# Editing a minibinder against esterase YqiA

How can a small protein grip a surface where oily side chains lie among charged and polar ones? Covering nonpolar groups releases water, but covering a polar group costs energy unless it gains a new partner. This site on esterase YqiA from Fastidiosibacteraceae poses that problem across helices, strands and loops.

Target sequence: MTNNYFLYLHGFQGSPNSPKAQKLKAWLSDQFPEASIDAPELPMQTKAALDLTHKLLDDAKTDNKVIIGSSLGGYMAHLLKQTRDDVAKVILINPAARLDLIAQMPAYNHMHDEAMALFNAMPKTLTSLSDYLLLLQEDDQTTPINLALAVFNGAQIDLKSGQGHAYSDIEVSFDVIRQFLTVHSTVCDS

Starting binder sequence: MEKLLRQIEKFYEFARKKISKEDAEYFKELIEEFKENLDDPEILEKVLKAQQKVFSYVIYKAQN

The two are predicted to dock like this:
């Protein structure tokens, strides 16, 4: 059995110890007892955050690397999948998708430059969207799901409602996550 | 794209009561154009920009 490496990336001003992160880490440890799991506290600066995530992924010497990202951390997971060749799958929870459009909102004025830096780092042509699972809440009023639906056409999409942007009751999606991580589609060998 | 269209239409129905009639009609026209040209990236871009503009307005109103 291939040992999984799970990397959890929290969102802007989030925490690797949020209720969502804690529930997810505990569940992953239960379902994949031989897996390694990292959930770092991410620096605010884009370059530092990317350097940290690249180092963690480089240090993980397993064949099966999975990145799980929430909100802005979802965009980072997406970026890492598109710019590395050793990430097997990504799971994006209410991800930020069009940072160029999101950065124009007044709520994001204080992080505009960092958001644009991440946006500008993304390749223009996306690949391997079948390796993506999106967990979206229709009532998300922070990162509109329609941007994610447009960007991730070709990914596996799970639409639910009632939890908003926080998605703190993540266990409602554990069955979908397990199926995605254990699906018989073995064409992804990195 | 059918799923994206349905979600954009749902957002339109939510938002049309919160913006001017002129803005709602313009947004609806773009949605209809997208419905007839689901694979056209330029039309998709126009729809997404219009939706984001409406979304930003609606969120701003909610914050006052």
């Amino acid at each position: 059995m291939t040992n999984n490496y799970f990397l959890y990336l929290h969102g802007f001003q989030g925490s690797p110890n949020s209720p969502k992160a804690q529930k997810l880490k505990a569940w992953l440890s239960d379902q994949f007892p031989e897996a390694s799991i990292d959930a770092p506290e991410l620096p605010m600066q884009t370059k530092a955050a990317l350097d940290l995530t690249h180092k963690l992924l480089d240090d993980a010497k397993t064949d099966n690397k999975v990145i799980i990202g929430s909100s802005l951390g979802g965009y980072m997971a997406h970026l890492l999948k598109q710019t590395r060749d050793d990430v097997a799958k990504v799971i994006l929870i209410n991800p930020a998708a069009r940072l160029d459009l999101i950065a124009q909102m007044p709520a994001y004025n204080h992080m505009h430059d960092e958001a644009m830096a991440l946006f500008n780092a993304m390749p223009k042509t996306l690949t391997s969207l079948s390796d993506y699972l999106l967990l979206l809440q229709e009532d998300d009023q922070t990162t509109p799901i329609n941007l994610a639906l447009a960007v991730f056409n070709g990914a596996q999409i799970d639409l639910k409602s009632g939890q908003g942007h926080a998605y703190s009751d993540i266990e409602v999606s554990f069955d979908v996550i397990r199926q995605f991580l254990t699906v018989h589609s073995t064409v992804c060998d990195s | 794209m059918e799923k994206l269209l349905r979600q954009i239409e749902k957002f339109y129905e939510f938002a049309r009561k919160k913006i001017s009639k002129e803005d709602a009609e313009y947004f609806k026209e773009l949605i209809e154009e997208f419905k007839e040209n689901l694979d056209d990236p330029e039309i998709l871009e126009k729809v997404l920009k219009a939706q984001q503009k409406v979304f930003s307005y609606v969120i701003y109103k909610a914050q006052n």

The binder has 64 residues and meets the target mainly through its first and third helices. All structures and binding effects here come from computation, not experiment. Each mutant is compared with the parent sequence, meaning the best design up to that point.

## Q52V

The binder's Q52, in helix 3, rests against target L101. What happens when it becomes valine?

Predicted binding is improved, and Q52V enters the parent sequence. V52 keeps L101 and adds target M105 and L147. Binder K49 also reaches L101, and binder F55 gains target T142 and T143. A compact hydrocarbon probably suits this oily patch better than a polar amide does.

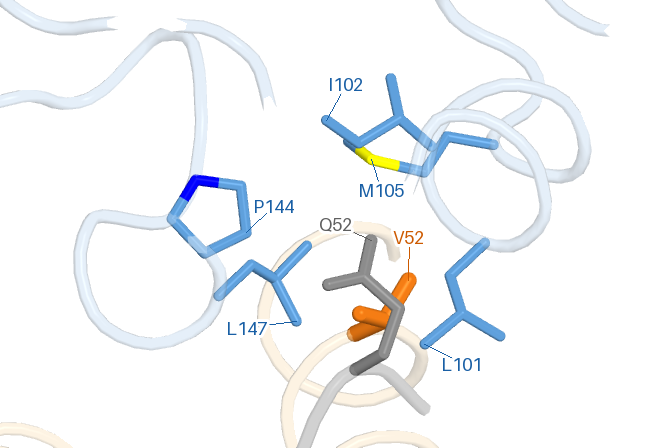
Q52V is shown near target L101, M105 and L147, with the old side chain gray, the new one orange and target residues blue. These views use one predicted model apiece and draw its polar contacts as dashes; the text counts only contacts that most of the models share.

## D39S/Q51N

Binder D39 lies in a loop without a lasting target contact, while Q51, in helix 3, leans on target N146 and hydrogen-bonds to it. What follows from shortening both?

Predicted affinity is higher, so both edits are kept. N51 retains the hydrogen bond but loses the packing, and S39 stays off the target. A shorter amide may sacrifice less flexibility in making the bond, but neither edit is tested alone.

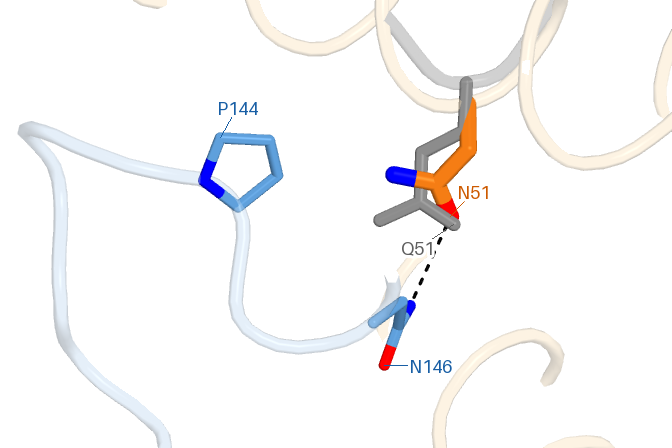
Q51N is shown with target P144 and N146.

## K3L/I8L/K35G

In binder helix 1, K3 grazes target L149 and I157, and I8 sits against target N146. K35, in helix 2, has no regular partner on the target. How do two leucines and a glycine fare?

Computed binding goes up, and all three edits carry forward. L3 settles against L149 and I157, L8 still meets N146, and G35 remains away from the interface. Replacing a charge with hydrocarbon beside two nonpolar residues is a plausible cause, though the credit cannot be divided.

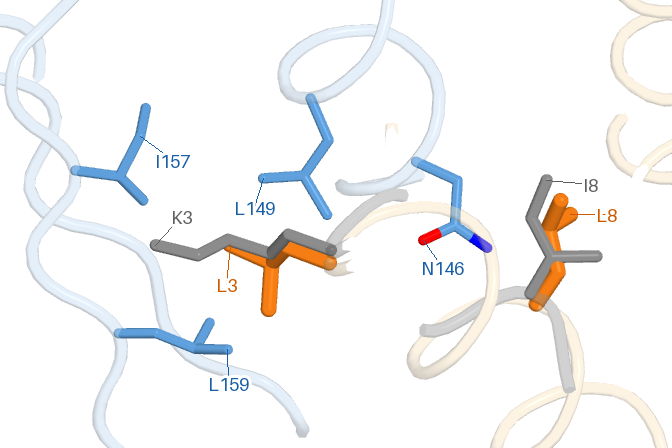
K3L and I8L are shown with target N146, L149, I157 and L159.

## F14K/K49R

The binder's F14, in helix 1, only brushes target Q141, and K49, in helix 3, lies along target L101. What do lysine and arginine do in their places?

Predicted binding is essentially unchanged, and the parent sequence stays. K14 skims target E138. R49 keeps L101 but puts its positive charge near that of target R98. Position 14 seems too peripheral to matter much, and either long side chain at 49 can apparently cover L101.

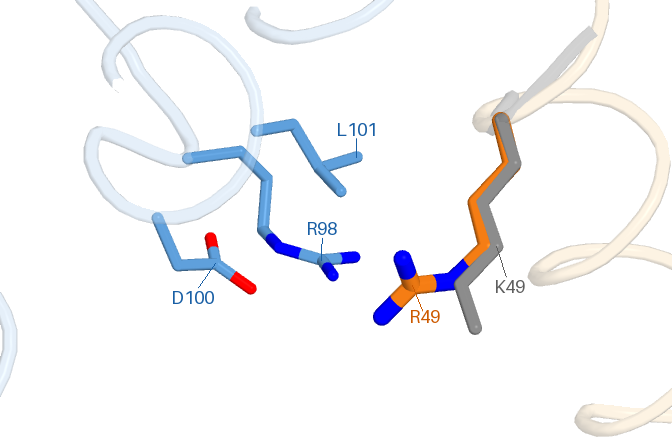
K49R is shown with target R98, D100 and L101.

## I19V/K49R

Binder I19 is a loop residue with no persistent target contact. What if it loses a carbon while K49, against target L101, becomes arginine?

Predicted binding is weaker, so neither edit is adopted. V19 is still off the target, R49 again touches L101 near R98, and binder L44 gains target A150. These contacts do not explain the loss, since R49 sits the same way in the previous mutant.

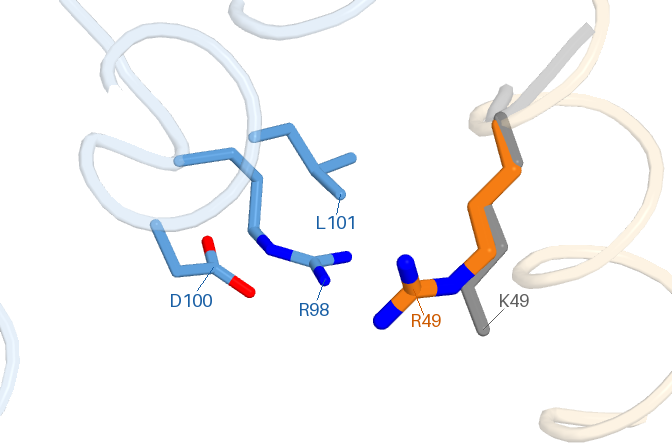
Target R98, D100 and L101 are drawn around K49R.

## Y12H/E45D

Y12, in binder helix 1, makes no steady contact with the target, while E45, in helix 3, forms a salt bridge with target R98. What comes of a histidine and a shorter acid?

Predicted affinity is about the same, and the parent sequence is retained. H12 finds no partner, D45 preserves the bridge, and binder L44 picks up target A150. The charge at 45 may matter more than its reach.

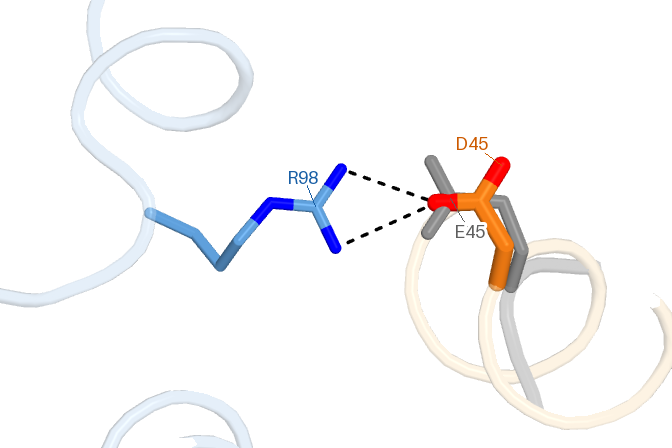
E45D is shown with target R98.

## K49R

Binder K49 contacts target L101. What does arginine do here with no accompanying edit?

Computed binding holds roughly level, and K49 stays. R49 maintains the L101 contact, and any repulsion from target R98 appears small or offset. This points toward I19V as the source of the earlier loss.

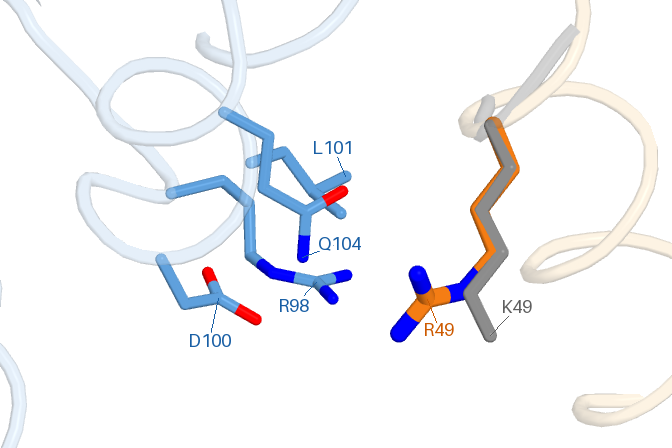
K49R is shown among target R98, D100, L101 and Q104.

## F55Y

The ring of F55, in binder helix 3, nestles against target M105 and the loop from Q141 to P144. What is the effect of adding a hydroxyl?

Predicted binding is reduced, so the parent sequence keeps phenylalanine. Y55 retains all those neighbors and even adds hydrogen bonds to the backbone of target Q141, T142 and T143. The contacts alone do not account for the decline. Perhaps the bonds fail to repay the cost of removing water from the hydroxyl, or the fit becomes strained.

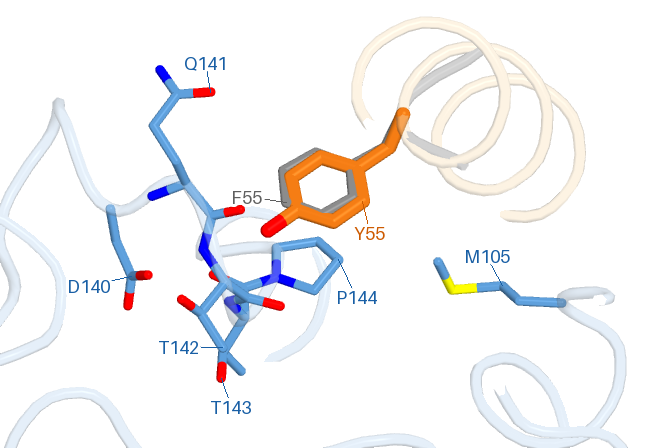
F55Y is shown with target M105 and the loop from D140 to P144.

## I19V/N37D/K49R

Binder loop residues I19 and N37 have no lasting hold on the target, whereas K49 touches target L101. How does editing all three turn out?

Computed binding goes down, and the mutant is set aside. V19 and D37 stay off the target, R49 meets L101 close to R98, and binder L44 gains target A150. Both mutants carrying I19V lose ground, hinting that I19 supports the binder's own fold, although that edit is never isolated.

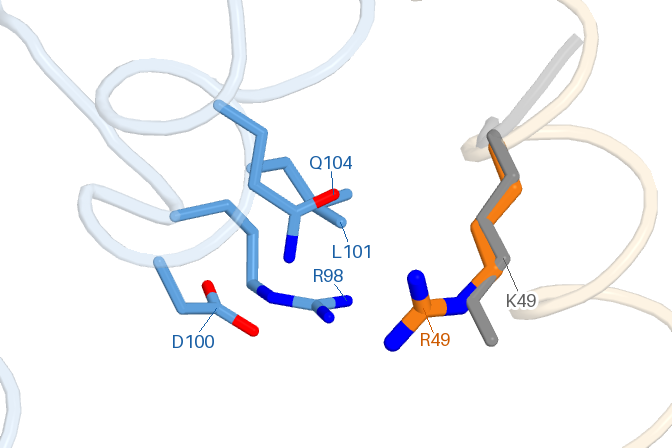
Target R98, D100, L101 and Q104 are drawn around K49R.

## M1T/E45A

The binder's first residue, M1, lies against target N153, and E45 pairs with target R98. What happens with threonine and alanine?

Predicted affinity is far lower, and both edits are dropped. T1 hardly reaches N153, A45 loses the salt bridge, and binder K49 lets go of target L101. Losing the charge pair may loosen this part of helix 3, though M1T could contribute.

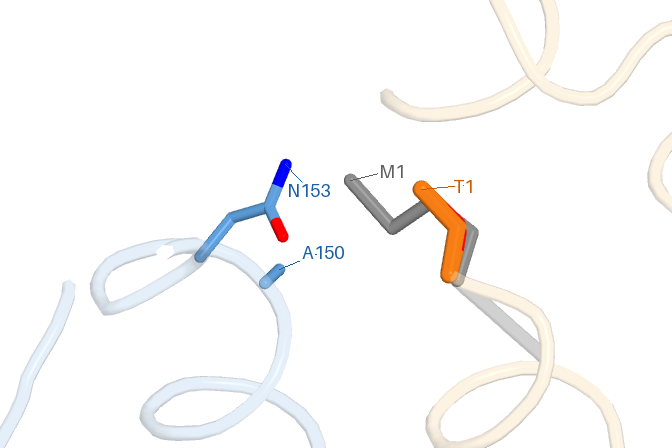
M1T is shown with target A150 and N153.

## L3E/L4M/E45A

In binder helix 1, L3 covers target L149 and I157, and L4 covers target N146, L149 and A150. E45 bridges to target R98. How does the binder respond when all three change?

Predicted binding is much weaker, leaving the parent sequence in place. The mutant cannot be positioned reliably, so its contacts are unknown. A charge facing nonpolar residues and the removal of R98's partner are both plausible causes, and the methionine's role cannot be separated.

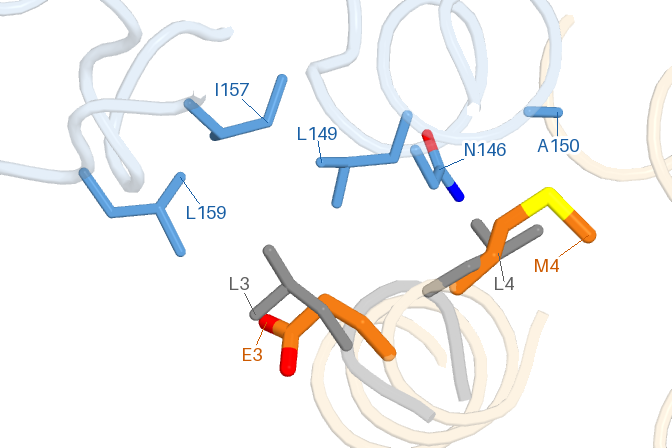
L3E and L4M are shown with target N146, L149, A150, I157 and L159.

## E45D

Binder E45 supplies the negative partner for target R98. What does shortening it do by itself?

There is no appreciable change in predicted binding, and E45 remains. D45 makes the same salt bridge, while binder L44 gains target A150. Either acid seems adequate, perhaps because arginine is flexible enough to meet both.

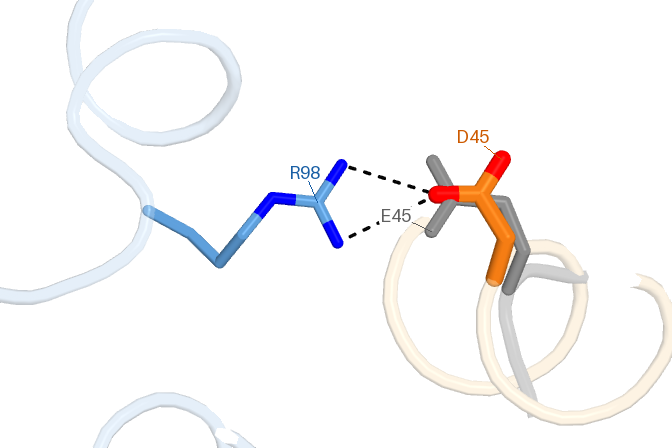
Target R98 is drawn beside E45D.

## L4D

Binder L4 sits against N146, L149 and A150 on a target helix. What does aspartate do here?

Computed binding goes down sharply, and the edit is discarded. No trustworthy bound arrangement emerges. Aspartate probably fails because it removes hydrophobic cover and brings a charge to a largely nonpolar surface.

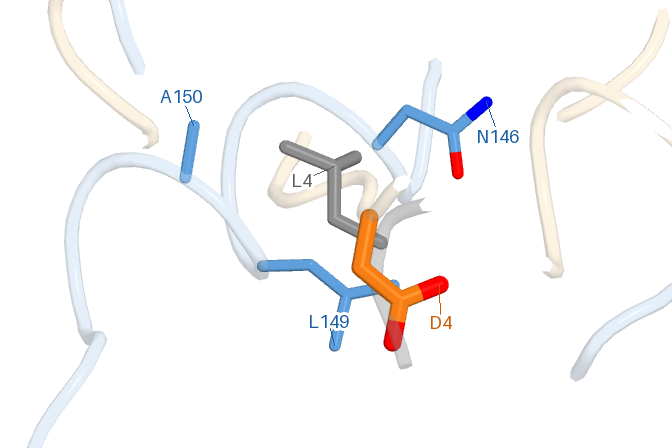
L4D, overlaid on the parent sequence's pose, is shown with target N146, L149 and A150.

## E32D/E45D

E32, in binder helix 2, has no steady target partner, while E45 pairs with target R98. What if both acids are shortened?

Predicted affinity stays about level, so the parent sequence stands. D32 remains off the target, D45 holds the bridge, and binder M1 gains a backbone hydrogen bond with target N153. Preserving the charge pair again seems sufficient.

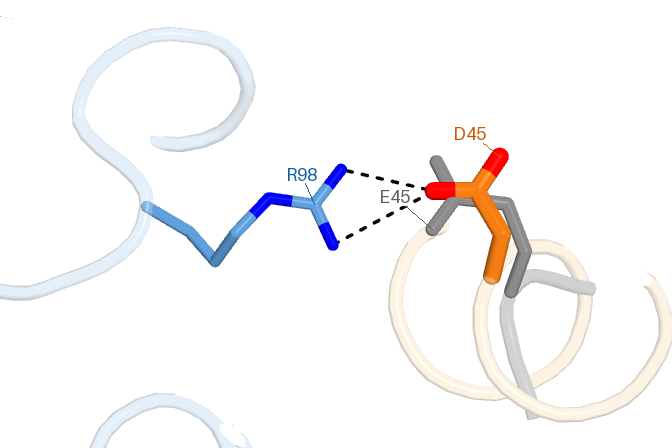
E45D is shown next to target R98.

## F14K/K49R/S56V

Binder F14 grazes target Q141, K49 touches target L101, and S56, in helix 3, meets target M105. What results from editing them together?

Predicted binding is effectively unchanged, and none of the edits carries forward. K14 makes no lasting contact, R49 keeps L101 near R98, and V56 touches target M105 and P106. Binder M1 adds a backbone hydrogen bond with target N153. The extra contacts may be too peripheral to help.

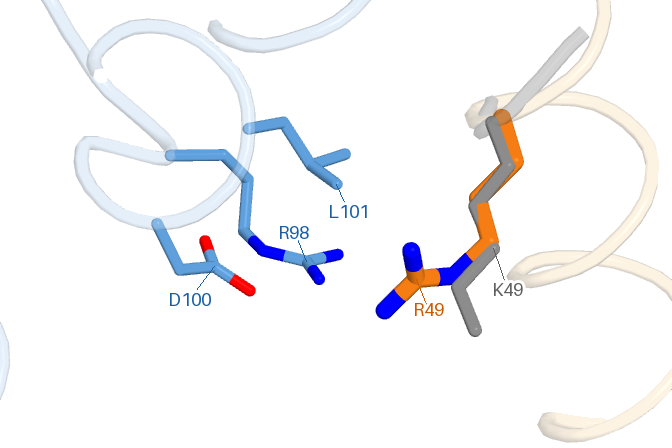
K49R appears with target R98, D100 and L101.

## The resulting design

The best design carries K3L/I8L/K35G/D39S/Q51N/Q52V. Its predicted binding is much stronger than the starting binder's, and its interface is modelled with confidence.

Final binder sequence: MELLLRQLEKFYEFARKKISKEDAEYFKELIEEFGENLSDPEILEKVLKANVKVFSYVIYKAQN

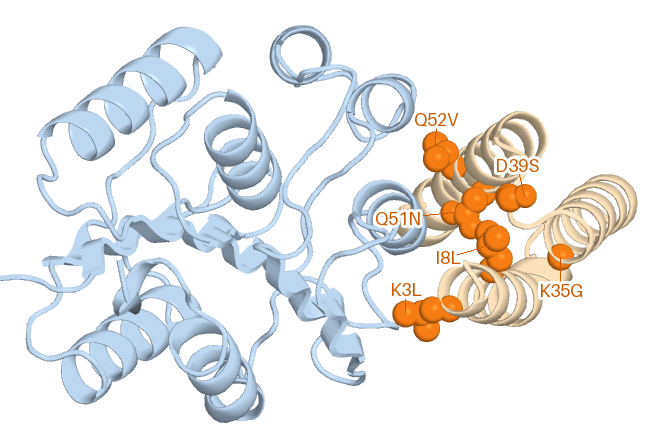
The final complex is shown with the target pale blue, the binder pale orange and the side chains that differ from the start as orange spheres.

## What this target wants

The predictions favor nonpolar side chains on two patches. Binder L3 and L4 cover the area around target L149, A150 and I157, while binder L48, V52 and F55 cover target L101, M105, L147 and the loop from Q141 to P144. Single edits support leucine over aspartate at 4, valine over glutamine at 52, and phenylalanine over tyrosine at 55.

Polar partners complete the modelled interface. Binder position 45 takes either acid opposite target R98, and the neighboring position 49 accepts lysine or arginine. Binder N51 hydrogen-bonds to target N146, while binder Q7 and K10 engage target E138, though these two are never varied.

The predictions argue against a charge at binder position 4 and a hydroxyl on the ring at 55. Less certainly, because these edits come only in combinations, they disfavor an acid at 3, losing the acid at 45, and trimming I19.